The target was YafO, a toxin from Pasteurellaceae.

Target sequence: MIYVSVNDDLINFPSIDKIAQGVAVVLETNAEIYPNFLGHYSGLDNHPLAKQYKLSKLHIALSEAELNSSSWRKPKGQSRTSNNFVVFLRHWLCPDYVRILDIIHPDAHERIDSLIPELIEKAEAQFFNLGKSQLEQLNNYKSP

The starting design was a 65-residue helical minibinder: FFEKLEKKKKEIWKELQKKYPDKSEEELKAAFTPVTNQIALSLYKTGKFPSLEEVLKKFEEIFNN

The predicted pose of the binder on its target:
């Protein structure tokens, strides 16, 4: 079972509960099943700090126009692309616990590299410093 | 950056196993990951590696506390 929490500044992001539940579905199914608003899953392996922390992204559609775009309307979730990223990682000790660090929009491809150090510092401050009992007490979302 | 970091991590892992032969692989990994994460963050921000002696001191603090 995958447990997903979100960084403190994302609590009021529109539909964050559905987004976090969607991340749980993708991860629990080993990227076999995607909700219709999530797409291309990959590690951020071109950035060396992100690679160390195993920082990952999922593309996300944030509007009806994006959901209906030719780049998004694909038979496989992995083939859906957008310029918006859900950026997340797994806890280093308890890998069933996942943290959404940011939802980068618009222009995520252009912006992600400059944001990585800040996101990793937030992960250290809000997530990696937590033990198992504290992780269990987070506001965790699960697959529906 | 990444190649330098991975080479250094391999050196650290070997020295950690040598210094603490009595500790299980799980115990060593539980300390190795947060220490090497801190090293990677420091390397990215400052361009400098700590010495092996400084790194082993961090592990000593973890295992004795």
């Amino acid at each position: 079972m995958i447990y997903v929490s979100v960084n403190d500044d994302l609590i009021n992001f529109p539909s964050i509960d559905k987004i976090a539940q969607g991340v749980a579905v993708v991860l629990e199914t080993n990227a076999e099943i995607y909700p219709n608003f999530l797409g291309h899953y990959s590690g951020l392996d071109n950035h060396p700090l992100a690679k160390q922390y195993k920082l990952s992204k999922l593309h996300i559609a944030l509007s009806e126009a994006e959901l209906n775009s030719s780049s998004w309307r694909k038979p496989k979730g992995q083939s859906r692309t957008s310029n918006n990223f859900v950026v997340f990682l797994r806890h280093w000790l308890c890998p069933d616990y996942v943290r959404i660090l940011d939802i980068i929009h618009p222009d995520a491809h252009e912006r992600i590299d400059s944001l990585i150090p800040e996101l990793i510092e937030k992960a250290e401050a809000q997530f990696f410093n937590l033990g198992k009992s504290q992780l269990e007490q987070l506001n965790n979302y699960k697959s529906p | 950056f990444f190649e330098k970091l991975e080479k250094k991590k391999k050196e650290i892992w070997k020295e950690l196993q040598k210094k603490y032969p009595d500790k299980s692989e799980e115990e060593l990994k539980a300390a190795f990951t947060p220490v090497t994460n801190q090293i990677a963050l420091s390397l990215y921000k400052t361009g400098k590696f700590p010495s092996l002696e400084e790194v082993l001191k961090k592990f000593e603090e973890i295992f004795n506390n």

The site on YafO included a stretch from His47 to Tyr53, a helix carrying Pro117 and Glu121, and a loop bearing Trp92. The binder met it mainly through helix 2, with help from its N-terminal region. All structures and outcomes were computed rather than measured, so every statement about binding is a prediction from a modelled interface. Each trial modified the best design so far, called the template.

## Trial 1: F32H and T36S

In binder helix 2, Phe32 had no steady target contact and Thr36 only grazed target Gln52. The variant ranked about level with the template, which was retained. His32 and Ser36 were just as peripheral, probably explaining the indifference.

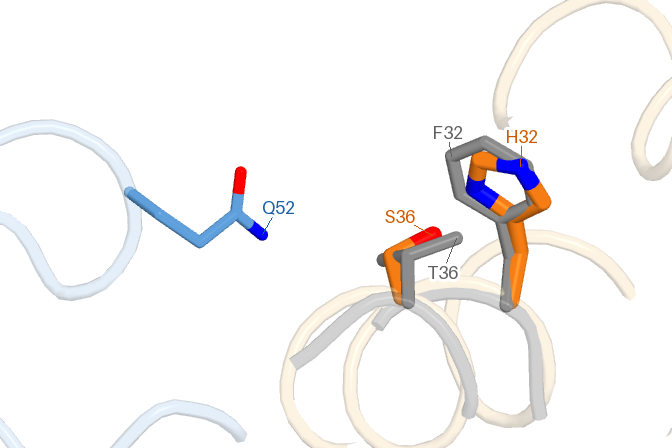
T36S and F32H near target Gln52, with old side chains gray, new ones orange and target residues blue. Throughout, dashed lines are the polar contacts of just the one model drawn; the text goes by what most predictions agree on, which may be fewer bonds.

## Trial 2: F1L, P34E and L41V

Binder Phe1 rested on target Pro48, Pro34 on target Trp92, and Leu41 against target Leu49 and Glu121. The calculation strongly disfavored the set and found no reliable pose. Burying a charge or shrinking the hydrophobic side chains could each have contributed.

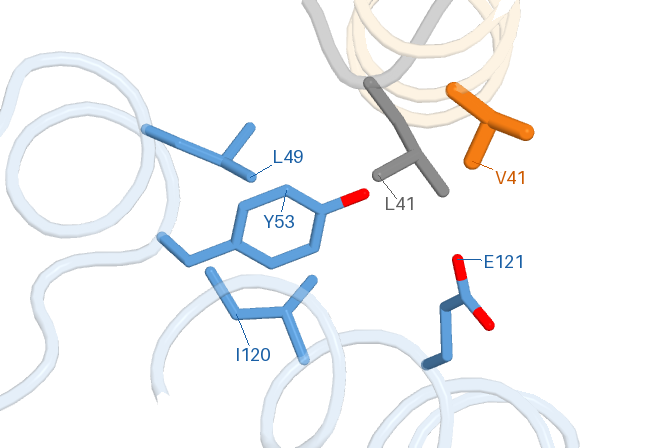
L41V, laid onto the earlier design's pose, with target Leu49, Tyr53, Ile120 and Glu121.

## Trial 3: F2H and E6Q

Binder Phe2 lay against target Pro48 and Lys51, while Glu6 scarcely reached target Gln52. Predicted affinity was essentially unchanged, and neither substitution was kept. His2 held only the Lys51 contact and Gln6 had no steady partner, suggesting that phenylalanine was dispensable at position 2.

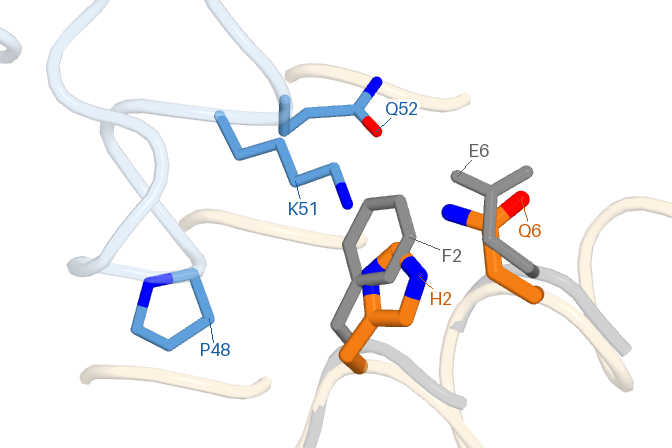
F2H and E6Q with target Pro48, Lys51 and Gln52.

## Trial 4: K29E and P34F

Binder Lys29 had no lasting target contact, whereas Pro34 touched target Trp92. The modelled interface improved, and the variant became the template.

Glu29 remained unengaged, and Phe34 lay against Trp92. Binder Thr36 gained a hydrogen bond to target Gln52, although Leu5 and Thr33 lost their packing and Tyr44 lost its hydrogen bond to target His47. An aromatic ring plausibly suited the broad tryptophan surface, but P34F was not tested alone.

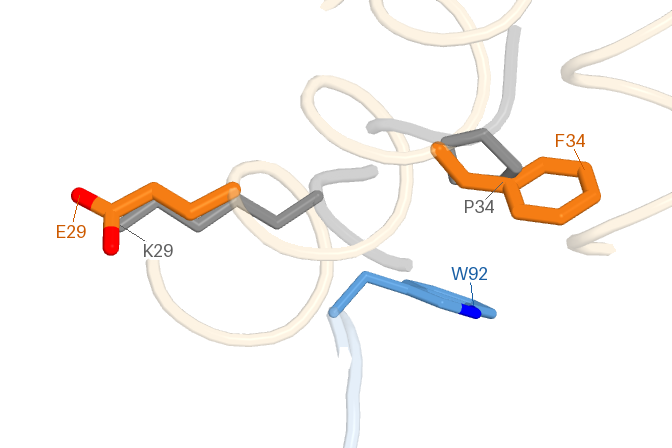
P34F and K29E with target Trp92.

## Trial 5: A30W, N37I and Y44L

Binder Ala30 skimmed target Trp92 and Leu93. Asn37 hydrogen-bonded to target Gln52 and met target Tyr53 through packing and a backbone hydrogen bond, while Tyr44 covered target His47, Leu49 and Pro117. The variant ranked far lower and could not be placed with confidence. Losing asparagine's polar amide may have mattered, as may the added bulk at position 30 or the missing ring at 44.

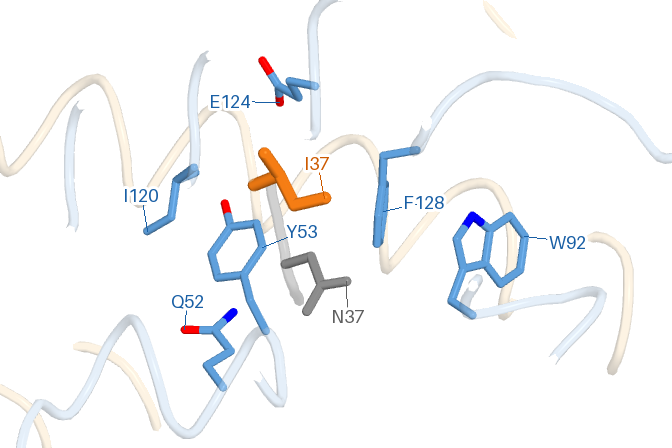
N37I among target Gln52, Tyr53, Trp92 and Phe128.

## Trial 6: L5F, F34D and Y44F

Binder Leu5 now only brushed target Gln52, Phe34 sat on target Trp92, and Tyr44 occupied the patch around target Leu49. Predicted affinity decreased sharply, with no dependable pose. Aspartate would be a poor partner for a tryptophan face, though the other substitutions could share the blame.

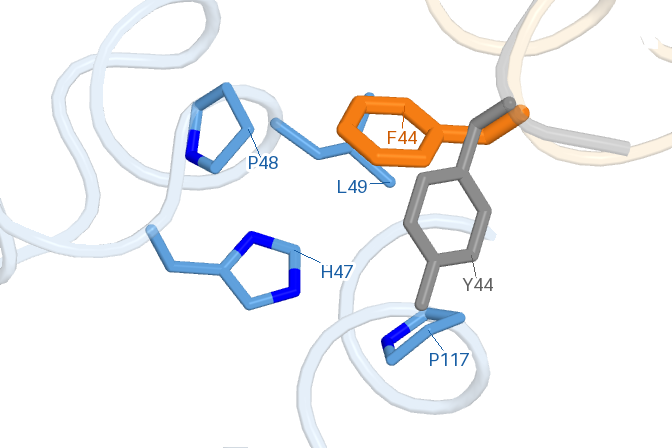
Y44F, superimposed on the earlier design's pose, with target His47, Pro48, Leu49 and Pro117.

## Trial 7: F2E, N37L and Q38K

Binder Phe2 touched target Pro48 and Lys51, Asn37 bonded to target Gln52 and Tyr53, and Gln38 grazed that tyrosine. This combination ranked lower and was dropped.

Glu2 and Lys38 formed salt bridges with target Lys51 and Glu124, respectively, and Leu37 reached target Phe128. However, binder positions 36 and 37 both lost their hydrogen bonds to Gln52. The new contacts may not have compensated for removing the Asn37 amide.

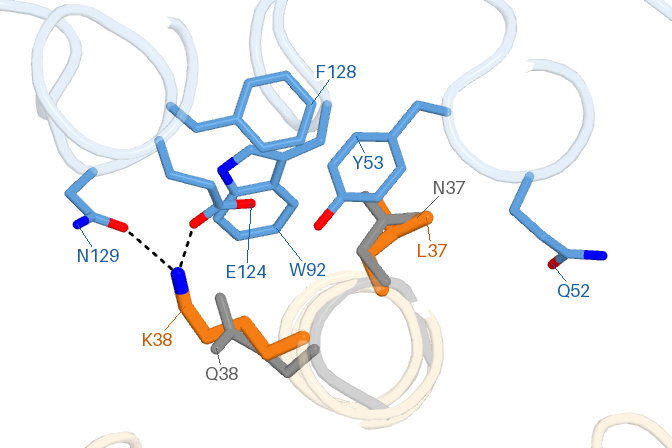
N37L and Q38K with target Gln52, Tyr53, Glu124, Phe128 and Asn129.

## Trial 8: T36S

In this template, binder Thr36 hydrogen-bonded to target Gln52. Predicted affinity increased greatly with serine, which was carried forward.

Ser36 hardly touched Gln52, but binder Phe59 and Ile62 in helix 3 gained packing against target Trp92, as did Lys45 against target Glu121. Removing a methyl group may have let the helices settle differently, and serine's own contact did not explain the gain. The same substitution made no difference alongside F32H in trial 1, so its value apparently depended on context.

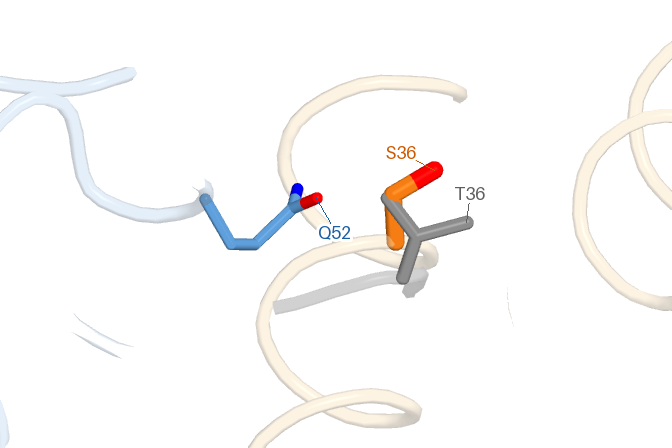
T36S beside target Gln52.

## Trial 9: L16I

Leu16, in binder helix 1, had no steady contact with YafO. The modelled interface deteriorated severely, and leucine stayed. Ile16 did not engage the target either, yet the packing just gained by binder Lys45, Phe59 and Ile62 disappeared. A side chain branched close to the backbone may have disturbed the helical bundle.

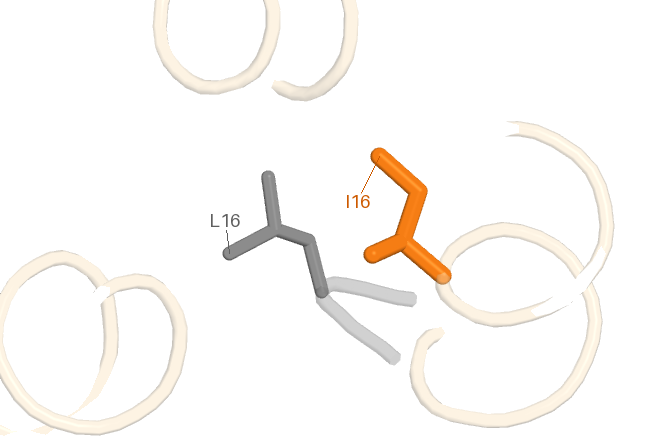
L16I, with no target residue close enough to draw.

## Trial 10: N37Y and Y44L

Binder Asn37 bonded to target Gln52 and Tyr53, and Tyr44 spanned target His47, Leu49 and Pro117. The pair ranked far below the template. Tyr37 reached target Trp92 and Phe128 but gave up the Gln52 hydrogen bond, while Leu44 retained only Leu49. Extra packing at position 37 seemingly could not repay these losses.

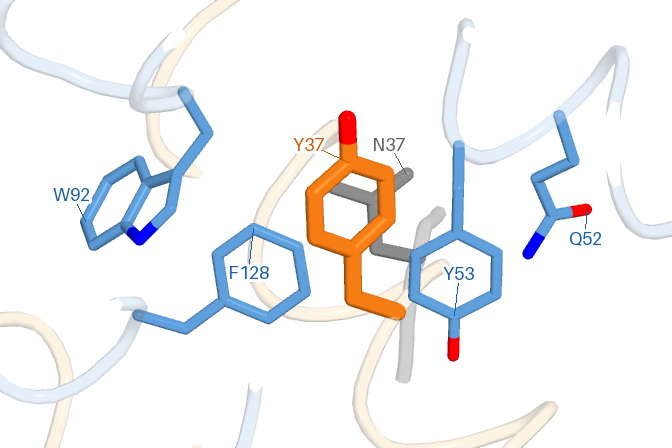
N37Y with target Gln52, Tyr53, Trp92 and Phe128.

## Trial 11: F2E, S51D and L52F

Binder Phe2 leaned on target Pro48. The binder's own Ser51, in a loop, and Leu52, in helix 3, had no steady target partners. The calculation favored this variant, making it the new template.

Glu2 still touched Pro48, binder Asp51 and Phe52 stayed off the interface, and Ala30 gained packing against target Trp92. These contacts left the cause unclear, though an adjustment within the bundle was possible.

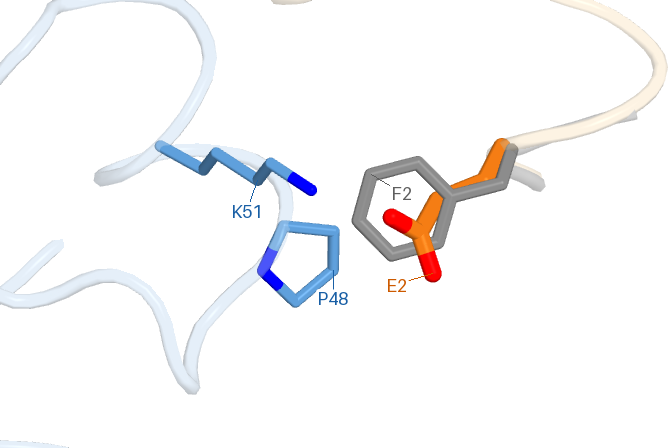
F2E with target Pro48 and Lys51.

## Trial 12: T33I, F34V and K45D

Binder Thr33 and Phe34 both lay against target Trp92 by this stage, and Lys45 formed a salt bridge with target Glu121. The variant was heavily disfavored by the calculation, and no credible pose emerged. Valine probably covered less of the tryptophan and aspartate could have repelled the glutamate, but the effects were not separated.

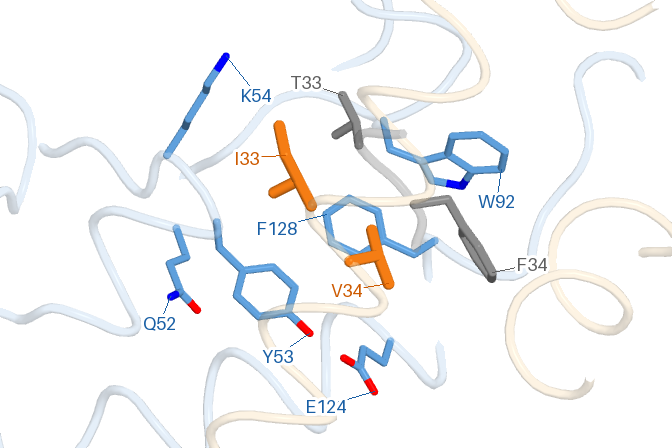
T33I and F34V with target Gln52, Tyr53, Trp92 and Phe128.

## Trial 13: F63M

Phe63, in binder helix 3, contacted target Leu93. The ranking barely moved, so the template stood. Met63 preserved that contact and binder Asn65 added packing against target Gln134, suggesting that a flexible hydrophobic side chain served as well as a ring.

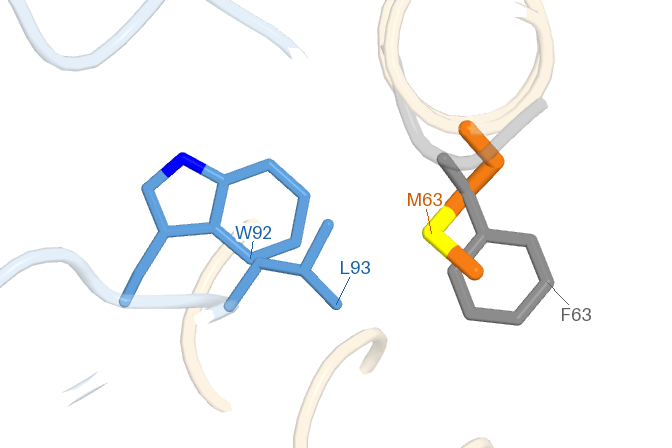
F63M beside target Trp92 and Leu93.

## Trial 14: S36F and Y44F

Binder Ser36 lightly touched target Gln52, while Tyr44 rested on target His47, Leu49 and Pro117. A large decrease in predicted affinity followed.

Phe44 kept the same partners, Phe36 remained marginal, and Glu2 gained a salt bridge to target Lys51. However, binder Ala30, Phe59 and Ile62 lost their packing against target Trp92. Bulk at position 36 was a plausible cause, consistent with trial 8, although the missing tyrosine hydroxyl could also have mattered.

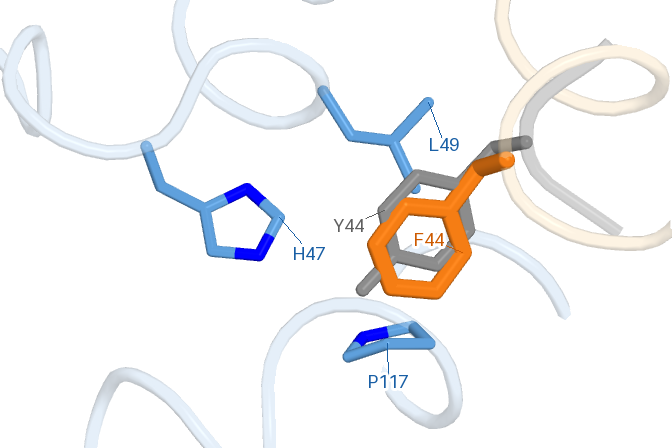
Y44F with target His47, Leu49 and Pro117.

## Trial 15: F1Y, K45Q and F63I

Binder Phe1 touched target Pro48, Lys45 paired with target Glu121, and Phe63 met target Leu93. Predicted affinity held roughly steady, and the set was not adopted. Tyr1 kept its contact, Gln45 replaced the salt bridge with a hydrogen bond, and Ile63 touched both target Trp92 and Leu93. Each seemed to preserve enough of its predecessor's role.

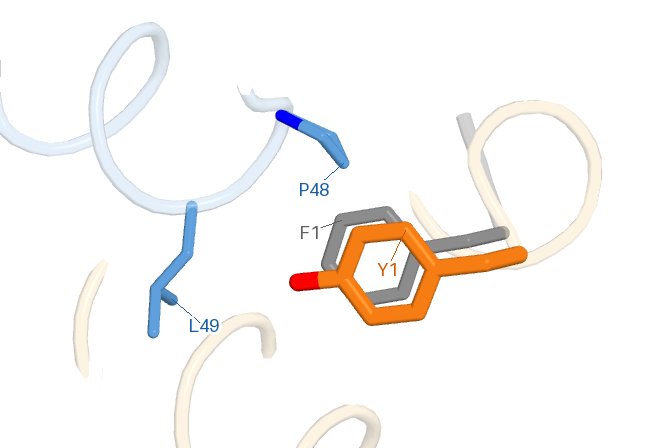
F1Y beside target Pro48 and Leu49.

## Trial 16: F34L and N37D

Binder Phe34 lay on target Trp92, and Asn37 engaged target Gln52 and Tyr53. The variant ranked much lower, without a trustworthy pose. Leucine lacks the flat ring and aspartate replaces a hydrogen-bond donor with a charge, so either could have been responsible.

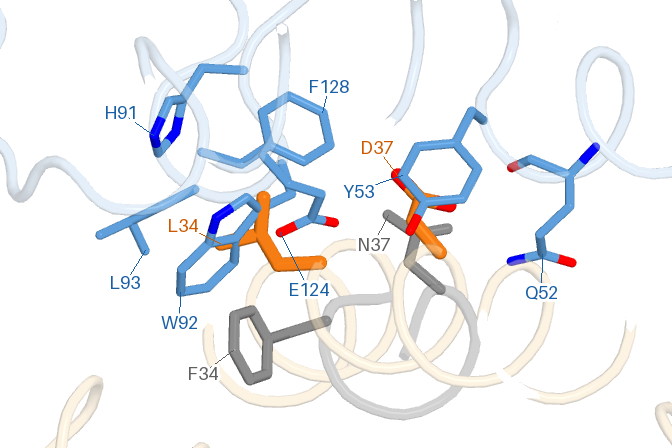
N37D and F34L, laid onto the earlier design's pose, with target Gln52, Tyr53, Trp92 and Glu124.

## Trial 17: A40I, L41K and I62P

Binder Ala40 sat against target Gln52, Leu41 only skirted target Leu49, Tyr53, Ile120 and Glu124, and Ile62 contacted target Trp92 and Asn129. The modelled interface deteriorated greatly, leaving the template in place.

Ile40 and Pro62 kept the existing partners, and Lys41 formed salt bridges with target Glu121 and Glu124. However, binder Phe1 and Glu2 left target Pro48, and Lys9 lost its hydrogen bond to Gln52. Crowding at position 40 or a proline in helix 3 may have shifted the binder.

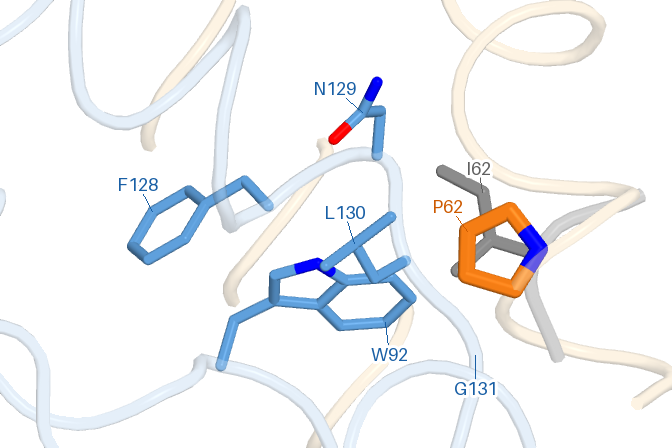
I62P with target Trp92, Phe128, Asn129 and Leu130.

## The final design

The best design came from trial 11 and combined F2E, K29E, P34F, T36S, S51D and L52F. It ranked far higher than the start, with a confidently predicted interface.

Final sequence: FEEKLEKKKKEIWKELQKKYPDKSEEELEAAFTFVSNQIALSLYKTGKFPDFEEVLKKFEEIFNN

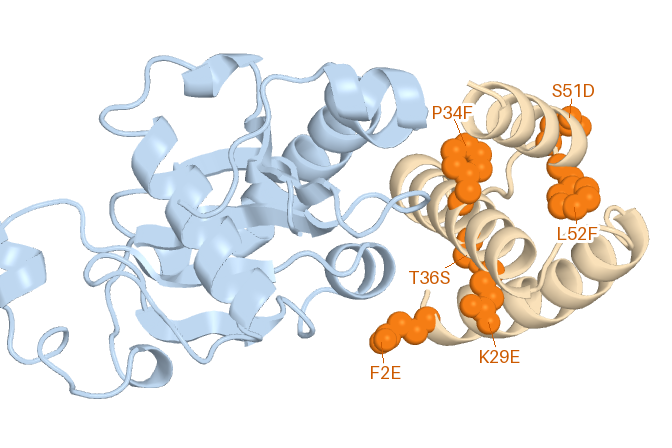
The final complex, with the target pale blue, the binder pale orange and side chains that differ from the start as orange spheres.

## What the predictions favored

The predictions favored surrounding target Trp92 with largely nonpolar surface, supplied by binder Ala30, Thr33, Phe34, Phe59 and Ile62. The preferred arrangement had an aromatic ring at position 34 and a small serine at 36, the only gain traced to a single substitution.

Binder Asn37 offered a neutral amide to the region of target Gln52 and Tyr53, supported by Lys9 and Ala40, while Tyr44 covered target His47, Leu49 and Pro117. Every variant replacing Phe34, Asn37 or Tyr44 ranked lower, although always with other substitutions present.

The binder's edges appeared more permissive, accepting phenylalanine or tyrosine at position 1, varied residues at 2, lysine or glutamine at 45 opposite target Glu121, and several hydrophobic residues at 63 against target Leu93. The calculation disfavored combinations containing acids at 34, 37 or 45, bulk at 36 or 40, or proline at 62. Added salt bridges did not rescue the variants that gained them, and even L16I, away from the interface, carried a large predicted cost.